A binder at this site has to deal with mixed chemistry. Acidic and basic side chains lie beside aliphatic and aromatic ones on helices and a short connecting loop, so covering the hydrophobic surface risks burying a charge without a partner. The target was a ribbon-helix-helix domain-containing protein from Rhodospirillales, possibly one domain of it, and the binder was a nanobody. All structures and binding effects described here were computed, not measured.

Target sequence: MSGHAGQVMQIRNVKINGRRTSIRLEPTLWDAIEDICRREGLGLDDLCNRVAAERPASNFTSSLRCWVVDYYRGTLAAA

Starting nanobody: DVQLQASGGGSVQAGGSLRLSCVASQNIDRFISLGWYRQVPGSQRERVALIGSGGTRYAGSVEGRFTISRDNAKNSIYLQMNNLKPEDSAVYYCRAFSSREYWGQGTQVTVSS

Modelled complex:
Amino acid sequence: MSGHAGQVMQIRNVKINGRRTSIRLEPTLWDAIEDICRREGLGLDDLCNRVAAERPASNFTSSLRCWVVDYYRGTLAAA
Amino acid sequence: DVQLQASGGGSVQAGGSLRLSCVASQNIDRFISLGWYRQVPGSQRERVALIGSGGTRYAGSVEGRFTISRDNAKNSIYLQMNNLKPEDSAVYYCRAFSSREYWGQGTQVTVSS
């Protein structure tokens, strides 16, 4: 039985709508977010604020994950 | 929808300079990312420079020689290219991104030795 199948979640603080928000995500997903920020010249706070504005929902972490997936589907398919 | 028109290309000798311009049909402050890409025939488009909320970024091969800038009043972005080299010869495209990406038609840059 694998006791290490899950990744250790990483917490990062961001400022969303002027408030400090703690976001907990898998390291792989943080790597993807950092890649998108690098590709597009974005700050992490700005990306998160865009996601929050475009996808107002009670589960921001879920909205962020979906946005990341949609980004790669849209931009990689166009490349 | 959004139209991007690139211009300013041409032929120049190595060591020369060119300034590319890209005019958008809408206010460029609606985009979260703006940039310049280049492509030689038979290769993939490569990122040359971008400007966004996180600042500017450059391909390593052009850093220190090229400068991206923007003028919101003119709905334009620019690429100042100094100390040009033959390997900089390509078609240069501007790109704008918000929820999807938009591309200009390209402008040819040819650098002769």

Numbering is sequential along each chain, with no antibody scheme. Mutations always belong to the nanobody, and the reference is the best design so far, initially the starting one.

## Design 1: R30H/L50Q/G55S

R30 in CDR1 grazed target R50. In CDR2, L50 lay against target E40 and G55 brushed target G41. What the three mutations produced was essentially unaltered predicted binding, and none was kept. H30 hydrogen-bonded through its backbone to target R50, and Q50 bonded to the backbone of target R39. The nanobody's S33 and G54 each lost a bond to the target backbone, so gains and losses may have cancelled.

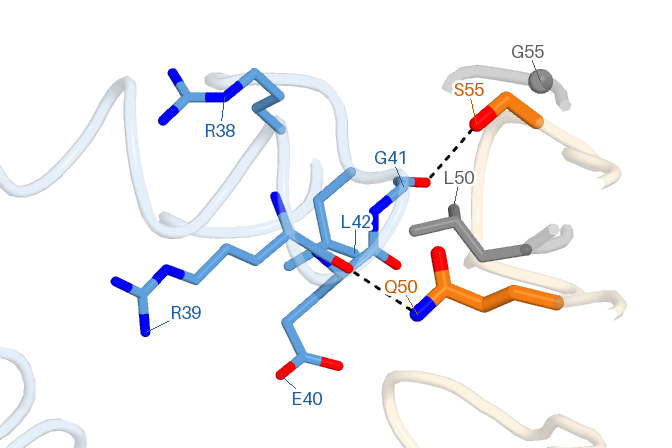
L50Q and G55S beside target R38 to L42, with old side chains gray, new ones orange and target residues blue. The close-ups each come from a single predicted structure, whose polar contacts are dashed; some don't hold up in repeat predictions, and the text doesn't count them.

## Design 2: G54F/G55A/R95W

G54 made a backbone-to-backbone hydrogen bond with target G41, which G55 only brushed, and R95 in CDR3 formed a salt bridge with target E40. The variant's predicted affinity decreased, and the reference stood. It could not be placed reliably on the target. Tryptophan cannot pair with a carboxylate as arginine does, but the lost glycines could also have mattered.

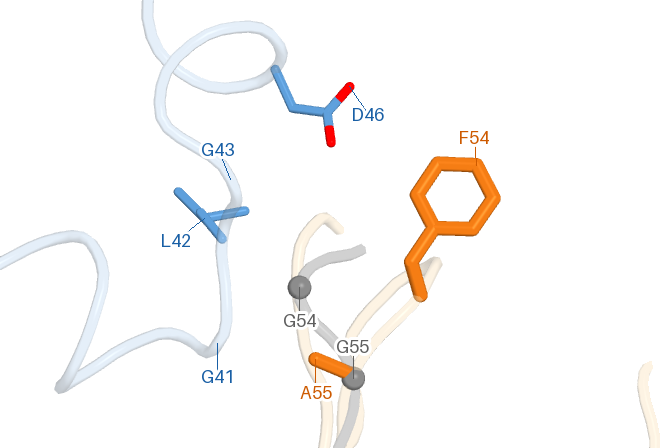
G54F and G55A laid onto the reference pose, near target G41, L42, G43 and D46.

## Design 3: S33L

S33 in CDR1 hydrogen-bonded to both the side chain and the backbone of target E40. The mutation seemed to hurt modelled binding and was dropped. No dependable pose emerged. Leucine probably both deprived the glutamate of a hydroxyl partner and crowded it.

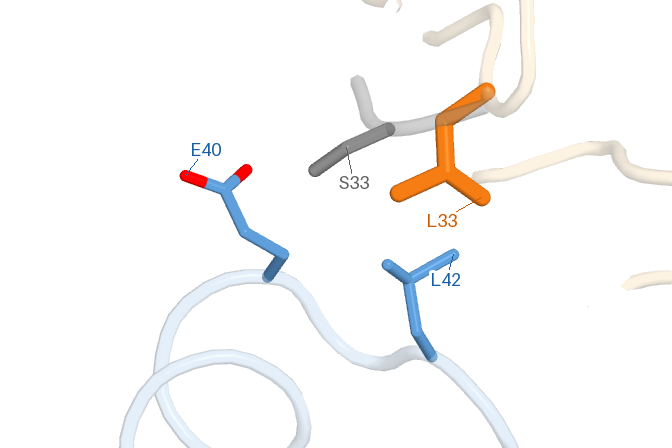
S33L with target E40 and L42.

## Design 4: I32L

I32 in CDR1 rested on target L42 and R50. Under I32L, predicted affinity moved upward, and this became the reference. Leucine touched the same two residues, so the contacts did not explain the gain. Moving the branch one carbon away from the backbone may have improved the fit.

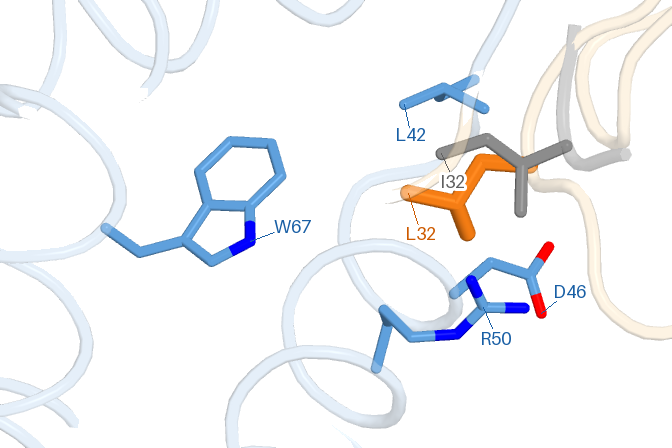
I32L among target L42, D46, R50 and W67.

## Design 5: L32F/R57V/F97H

L32 sat on target L42 and R50, R57 in CDR2 skimmed target R38, and F97 in CDR3 covered target E40, W67 and Y71. The combination was computed to be strongly unfavorable and was discarded. Its placement was uncertain. More bulk at 32 and more polarity at 97 could each have disturbed hydrophobic packing.

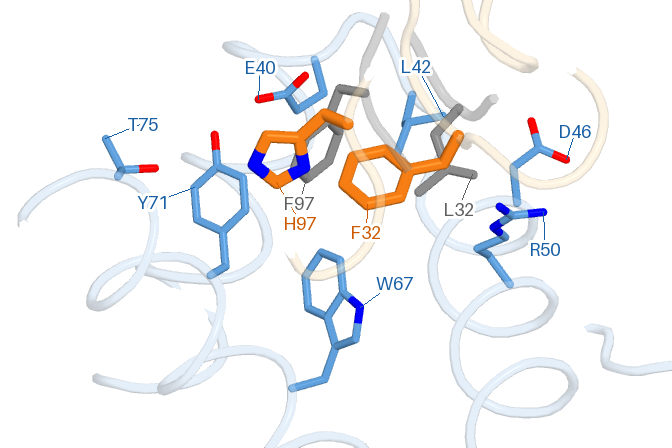
L32F and F97H with target E40, L42, R50, W67, Y71 and neighbors.

## Design 6: G52L/R95G/F97L

G52 in CDR2 lay lightly against target E40 and G41, R95 paired with that glutamate, and F97 contacted it along with target W67 and Y71. The model suggested that these mutations left affinity far lower than before, so the reference held. With no trustworthy pose, I could not separate loss of the salt bridge from crowding at 52 or the change at 97.

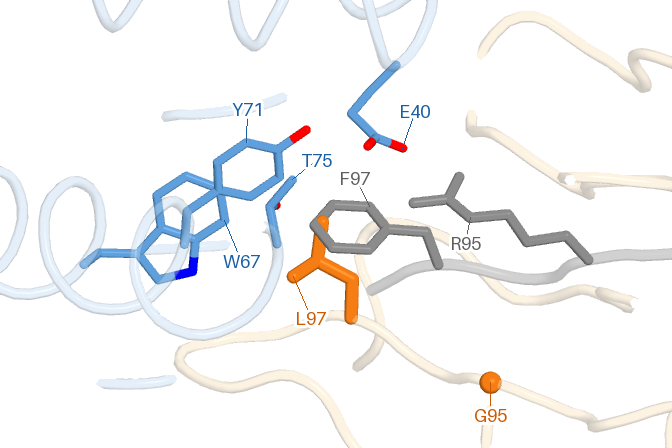
F97L and R95G near target E40, W67, Y71 and T75.

## Design 7: D29T/L32Q

D29 in CDR1 had no persistent target contact, while L32 leaned on target L42 and R50. The pair produced weaker predicted binding and was not retained. The pose was unresolved. I would suspect the polar amide placed against a target leucine, although D29T could have altered the loop.

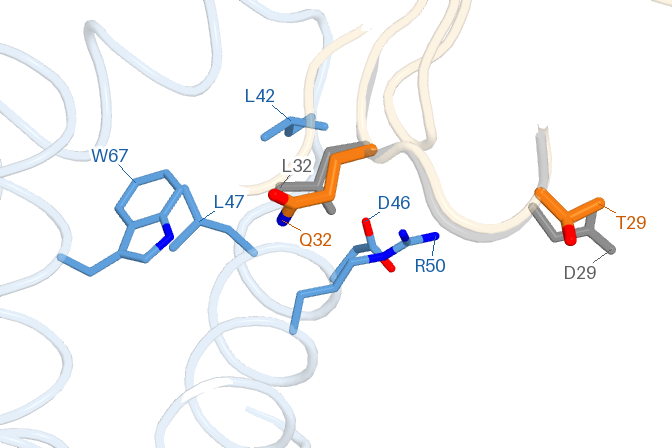
L32Q and D29T with target L42, D46, L47, R50 and W67.

## Design 8: L32M/G52N

These mutations replaced L32, on target L42 and R50, and G52, at the edge of target E40 and G41. The variant's computed affinity decreased, leaving the reference unchanged. No convincing arrangement was found. Methionine is still hydrophobic, so its shape and flexibility, or the size of asparagine, may have been the difficulty.

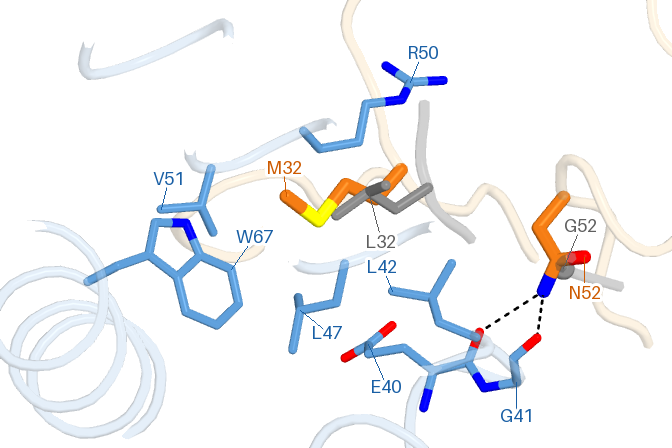
L32M and G52N with target E40, G41, L42, R50, W67 and neighbors.

## Design 9: D29Y/L32F/R57V

D29 made no lasting contact, L32 met target L42 and R50, and R57 just reached target R38. Together the mutations seemed to hurt predicted binding, and they were set aside. The complex was poorly defined. L32F and R57V had also appeared together in design 5, which cast suspicion on the pair without distinguishing between them.

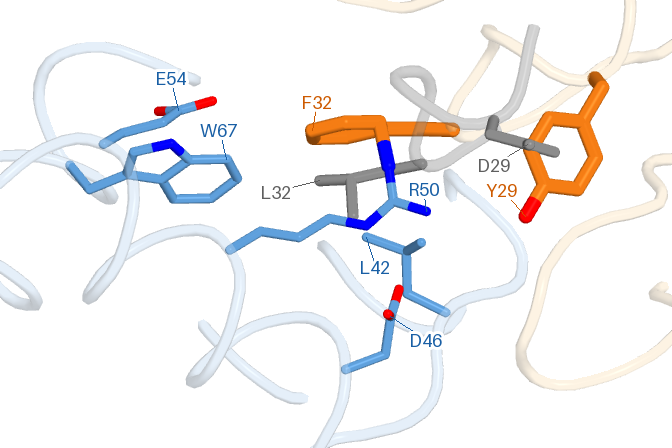
L32F and D29Y near target L42, D46, R50, E54 and W67.

## Design 10: F31Y/L32Y/R95I

F31 in CDR1 grazed target R50, L32 packed against target L42 and R50, and R95 was paired with target E40. Under these mutations, predicted affinity moved sharply downward, and the reference remained. No reliable pose was obtained. A bulky ring at 32 and an uncharged residue at 95 were both plausible causes.

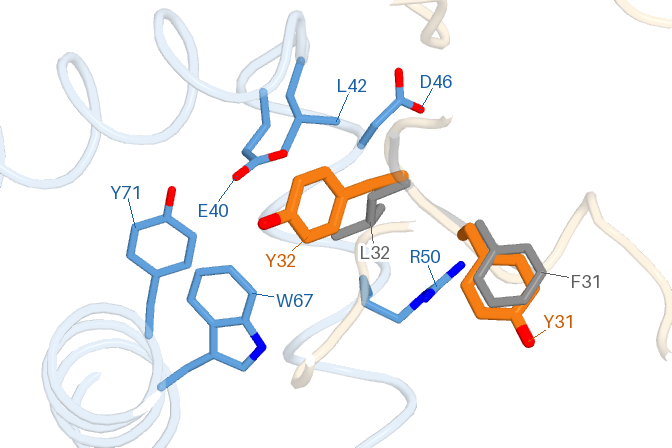
L32Y and F31Y laid onto the reference pose, with target E40, L42, D46, R50, W67 and Y71.

## Design 11: G52S/G54H

G52 made slight contact with target E40 and G41, and G54 shared a backbone hydrogen bond with the latter. The pair was computed to be favorable, and both entered the reference. S52 bonded to the backbone of target G41. H54 lay on target L42 and G43 and hydrogen-bonded to the G43 backbone and to D46. The nanobody's S33 lost its bond to the target E40 backbone, but the new polar side chains apparently more than compensated by engaging the exposed loop.

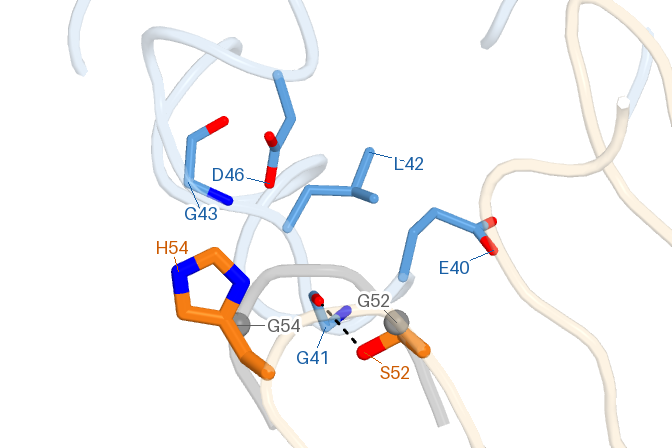
G54H and G52S along target E40 to G43 and D46.

## Design 12: F97L

F97 spanned target E40, W67 and Y71. The model suggested that F97L left affinity higher than before, and it was carried forward. L97 retained only the E40 contact in this model, and H54 lost its bond to target G43. However, R30 gained a salt bridge with target E54, and L32 reached target D46 and L47. The smaller side chain may have let CDR1 settle closer. In hindsight, design 6 probably suffered from its other mutations.

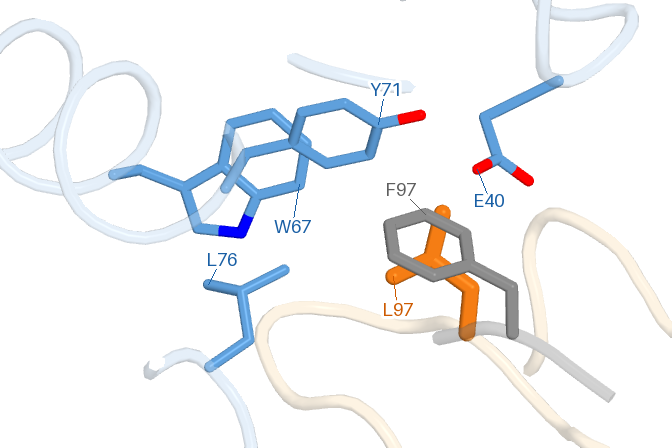
F97L with target E40, W67, Y71 and L76.

## Design 13: R30S

R30 now had a backbone hydrogen bond to target R50 and the salt bridge to target E54. What R30S produced was weaker predicted binding, so arginine stayed. Serine kept the backbone bond, pointing to the lost charge pair as the cost. That bridge had not yet formed when design 1 tolerated histidine here.

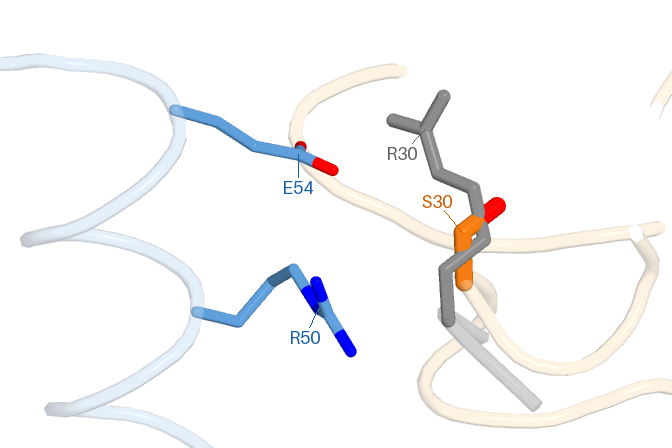
R30S beside target R50 and E54.

## Design 14: R57K/S98G/E101V

R57 bonded to the backbone of target R38. In CDR3, S98 touched target R50 and hydrogen-bonded to target E54, while E101 lay against target L76. The variant's predicted affinity increased, and it became the reference. K57 preserved the R38 bond, the G98 backbone bonded to target W67, and V101 rested on target Y71 and G74. L32 traded target D46 for W67, and framework Q44 and R45 reached target A79 and A78, though S99 lost its bonds to target E54. A more flexible CDR3 and a nonpolar residue at 101 plausibly suited this aromatic surface, but neither was tested alone.

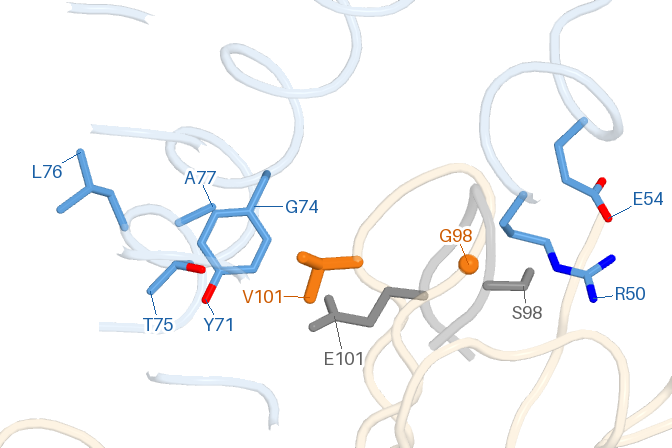
E101V and S98G with target R50, E54, Y71 and G74 to A77.

## Design 15: H54F/R95K/L97M

H54 covered target G41 and L42, R95 bridged to target E40, and L97 now contacted target E40, W67 and Y71. These mutations seemed to hurt modelled binding badly, and none was adopted. The pose was indeterminate. Lysine keeps the charge but lacks arginine's reach and planar hydrogen bonding, which may have mattered alongside the other two changes.

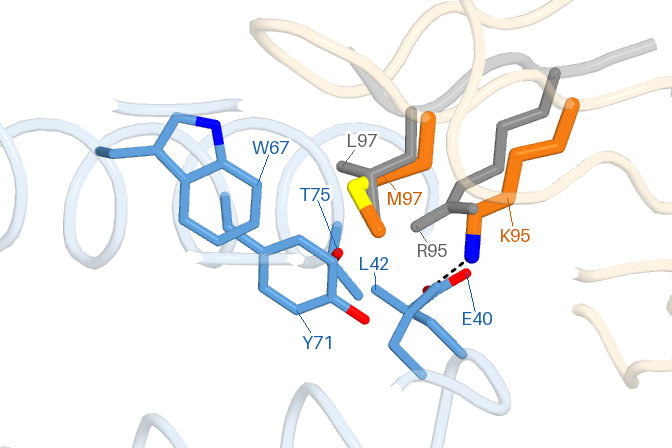
L97M and R95K with target E40, L42, W67, Y71 and T75.

## Design 16: R30N/L32Y/L97N

R30 paired with target E54 and bonded to target R50, despite lying near its like charge. L32 nestled among target L42, L47, R50 and W67, and L97 met target E40, W67 and Y71. Under these mutations, computed affinity moved steeply downward, and the reference stood. No credible pose remained, perhaps because a salt bridge and two aliphatic contacts were disturbed at once.

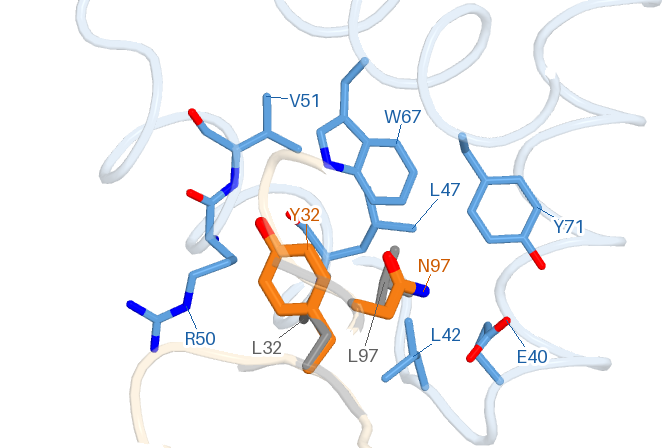
L32Y and L97N laid onto the reference pose, among target E40, L42, L47, R50, W67, Y71 and V51.

## Design 17: L50E

L50 lay against target E40. L50E was predicted to be strongly unfavorable and was not kept. It put one carboxylate beside another, while S52 lost its bond to the target E40 backbone and S99 lost contacts with target E54 and W67. Since neutral glutamine had been tolerated within design 1, charge repulsion was the likely cause.

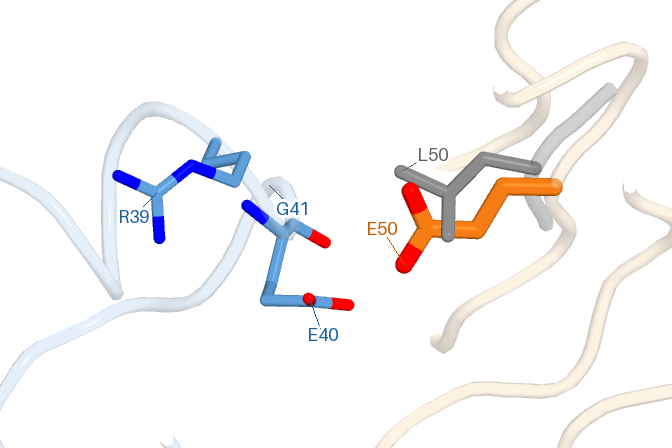
L50E next to target R39, E40 and G41.

## Design 18: G98K

The G98 backbone hydrogen-bonded to target W67. The model suggested that G98K left affinity lower than before, so glycine remained. K98 kept that bond and formed a salt bridge with target E54, but R30 lost its own bridge to that glutamate. L32 also lost target L47, and R45 its bond to target A78. Lysine apparently displaced an existing partner and loosened the surrounding fit.

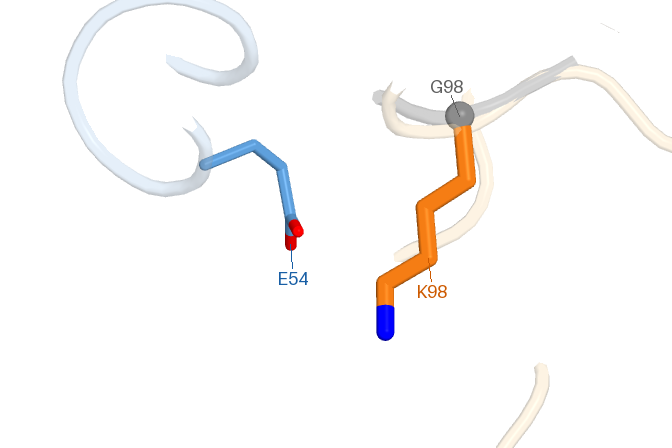
G98K with target E54.

## Design 19: T56I

T56 in CDR2 had no consistent target contact. What T56I produced was practically unaltered predicted binding, and the reference was retained. Isoleucine also stayed clear of the target. H54 gained a backbone bond to target G41, while L32 and Q44 lost contact with target L47 and A79, shifts that seemed to balance.

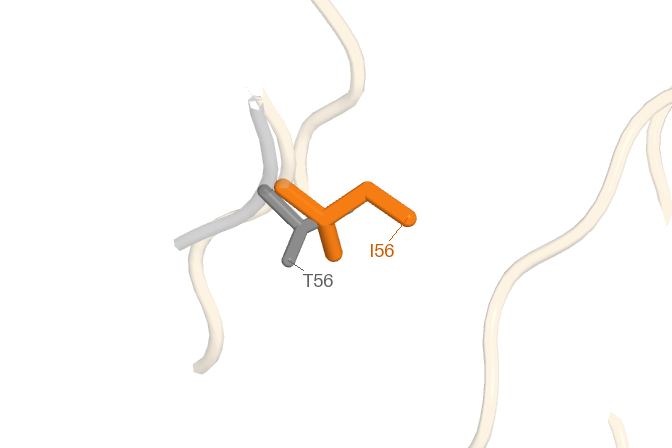
T56I, with no target residue close enough to be drawn.

## What the predictions favored

Design 14 was the best overall, carrying I32L/G52S/G54H/R57K/F97L/S98G/E101V. It had a confidently modelled interface and far better predicted binding than the start.

Final nanobody: DVQLQASGGGSVQAGGSLRLSCVASQNIDRFLSLGWYRQVPGSQRERVALISSHGTKYAGSVEGRFTISRDNAKNSIYLQMNNLKPEDSAVYYCRALGSRVYWGQGTQVTVSS

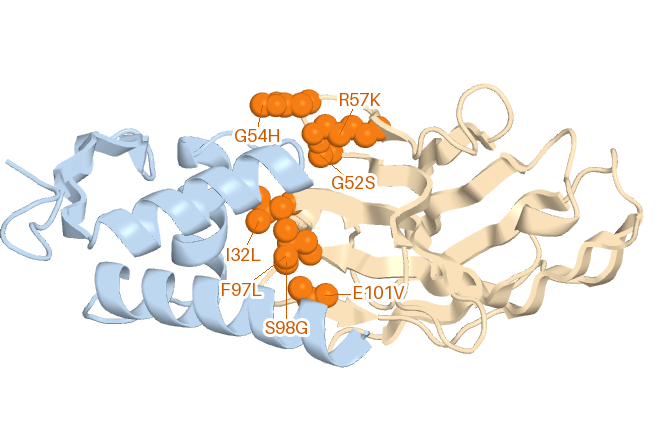
The final complex, with the target pale blue, the nanobody pale orange and side chains that differ from the start as orange spheres.

The predictions favored a binder organized around target E40, with arginine at 95 for the salt bridge, serine at 33 for a hydrogen bond and an uncharged residue at 50. Every design that replaced R95 fared worse, though each carried other mutations. Target E54 was best served by a single cationic partner, R30.

The hydrophobic surface formed by target L42, L47, W67 and Y71 favored leucine at 32 and 97, each supported by a single mutation. Serine at 52 and histidine at 54 suited the target loop around G41 as a pair. Glycine at 98 and valine at 101, introduced together with K57, suited the helix bearing target W67 and Y71.

The clearest things to avoid were an acid at 50, leucine at 33, loss of the charge at 30 and a competing lysine at 98. Aromatic or polar residues at 32 also looked unpromising, although they were only tried in combination.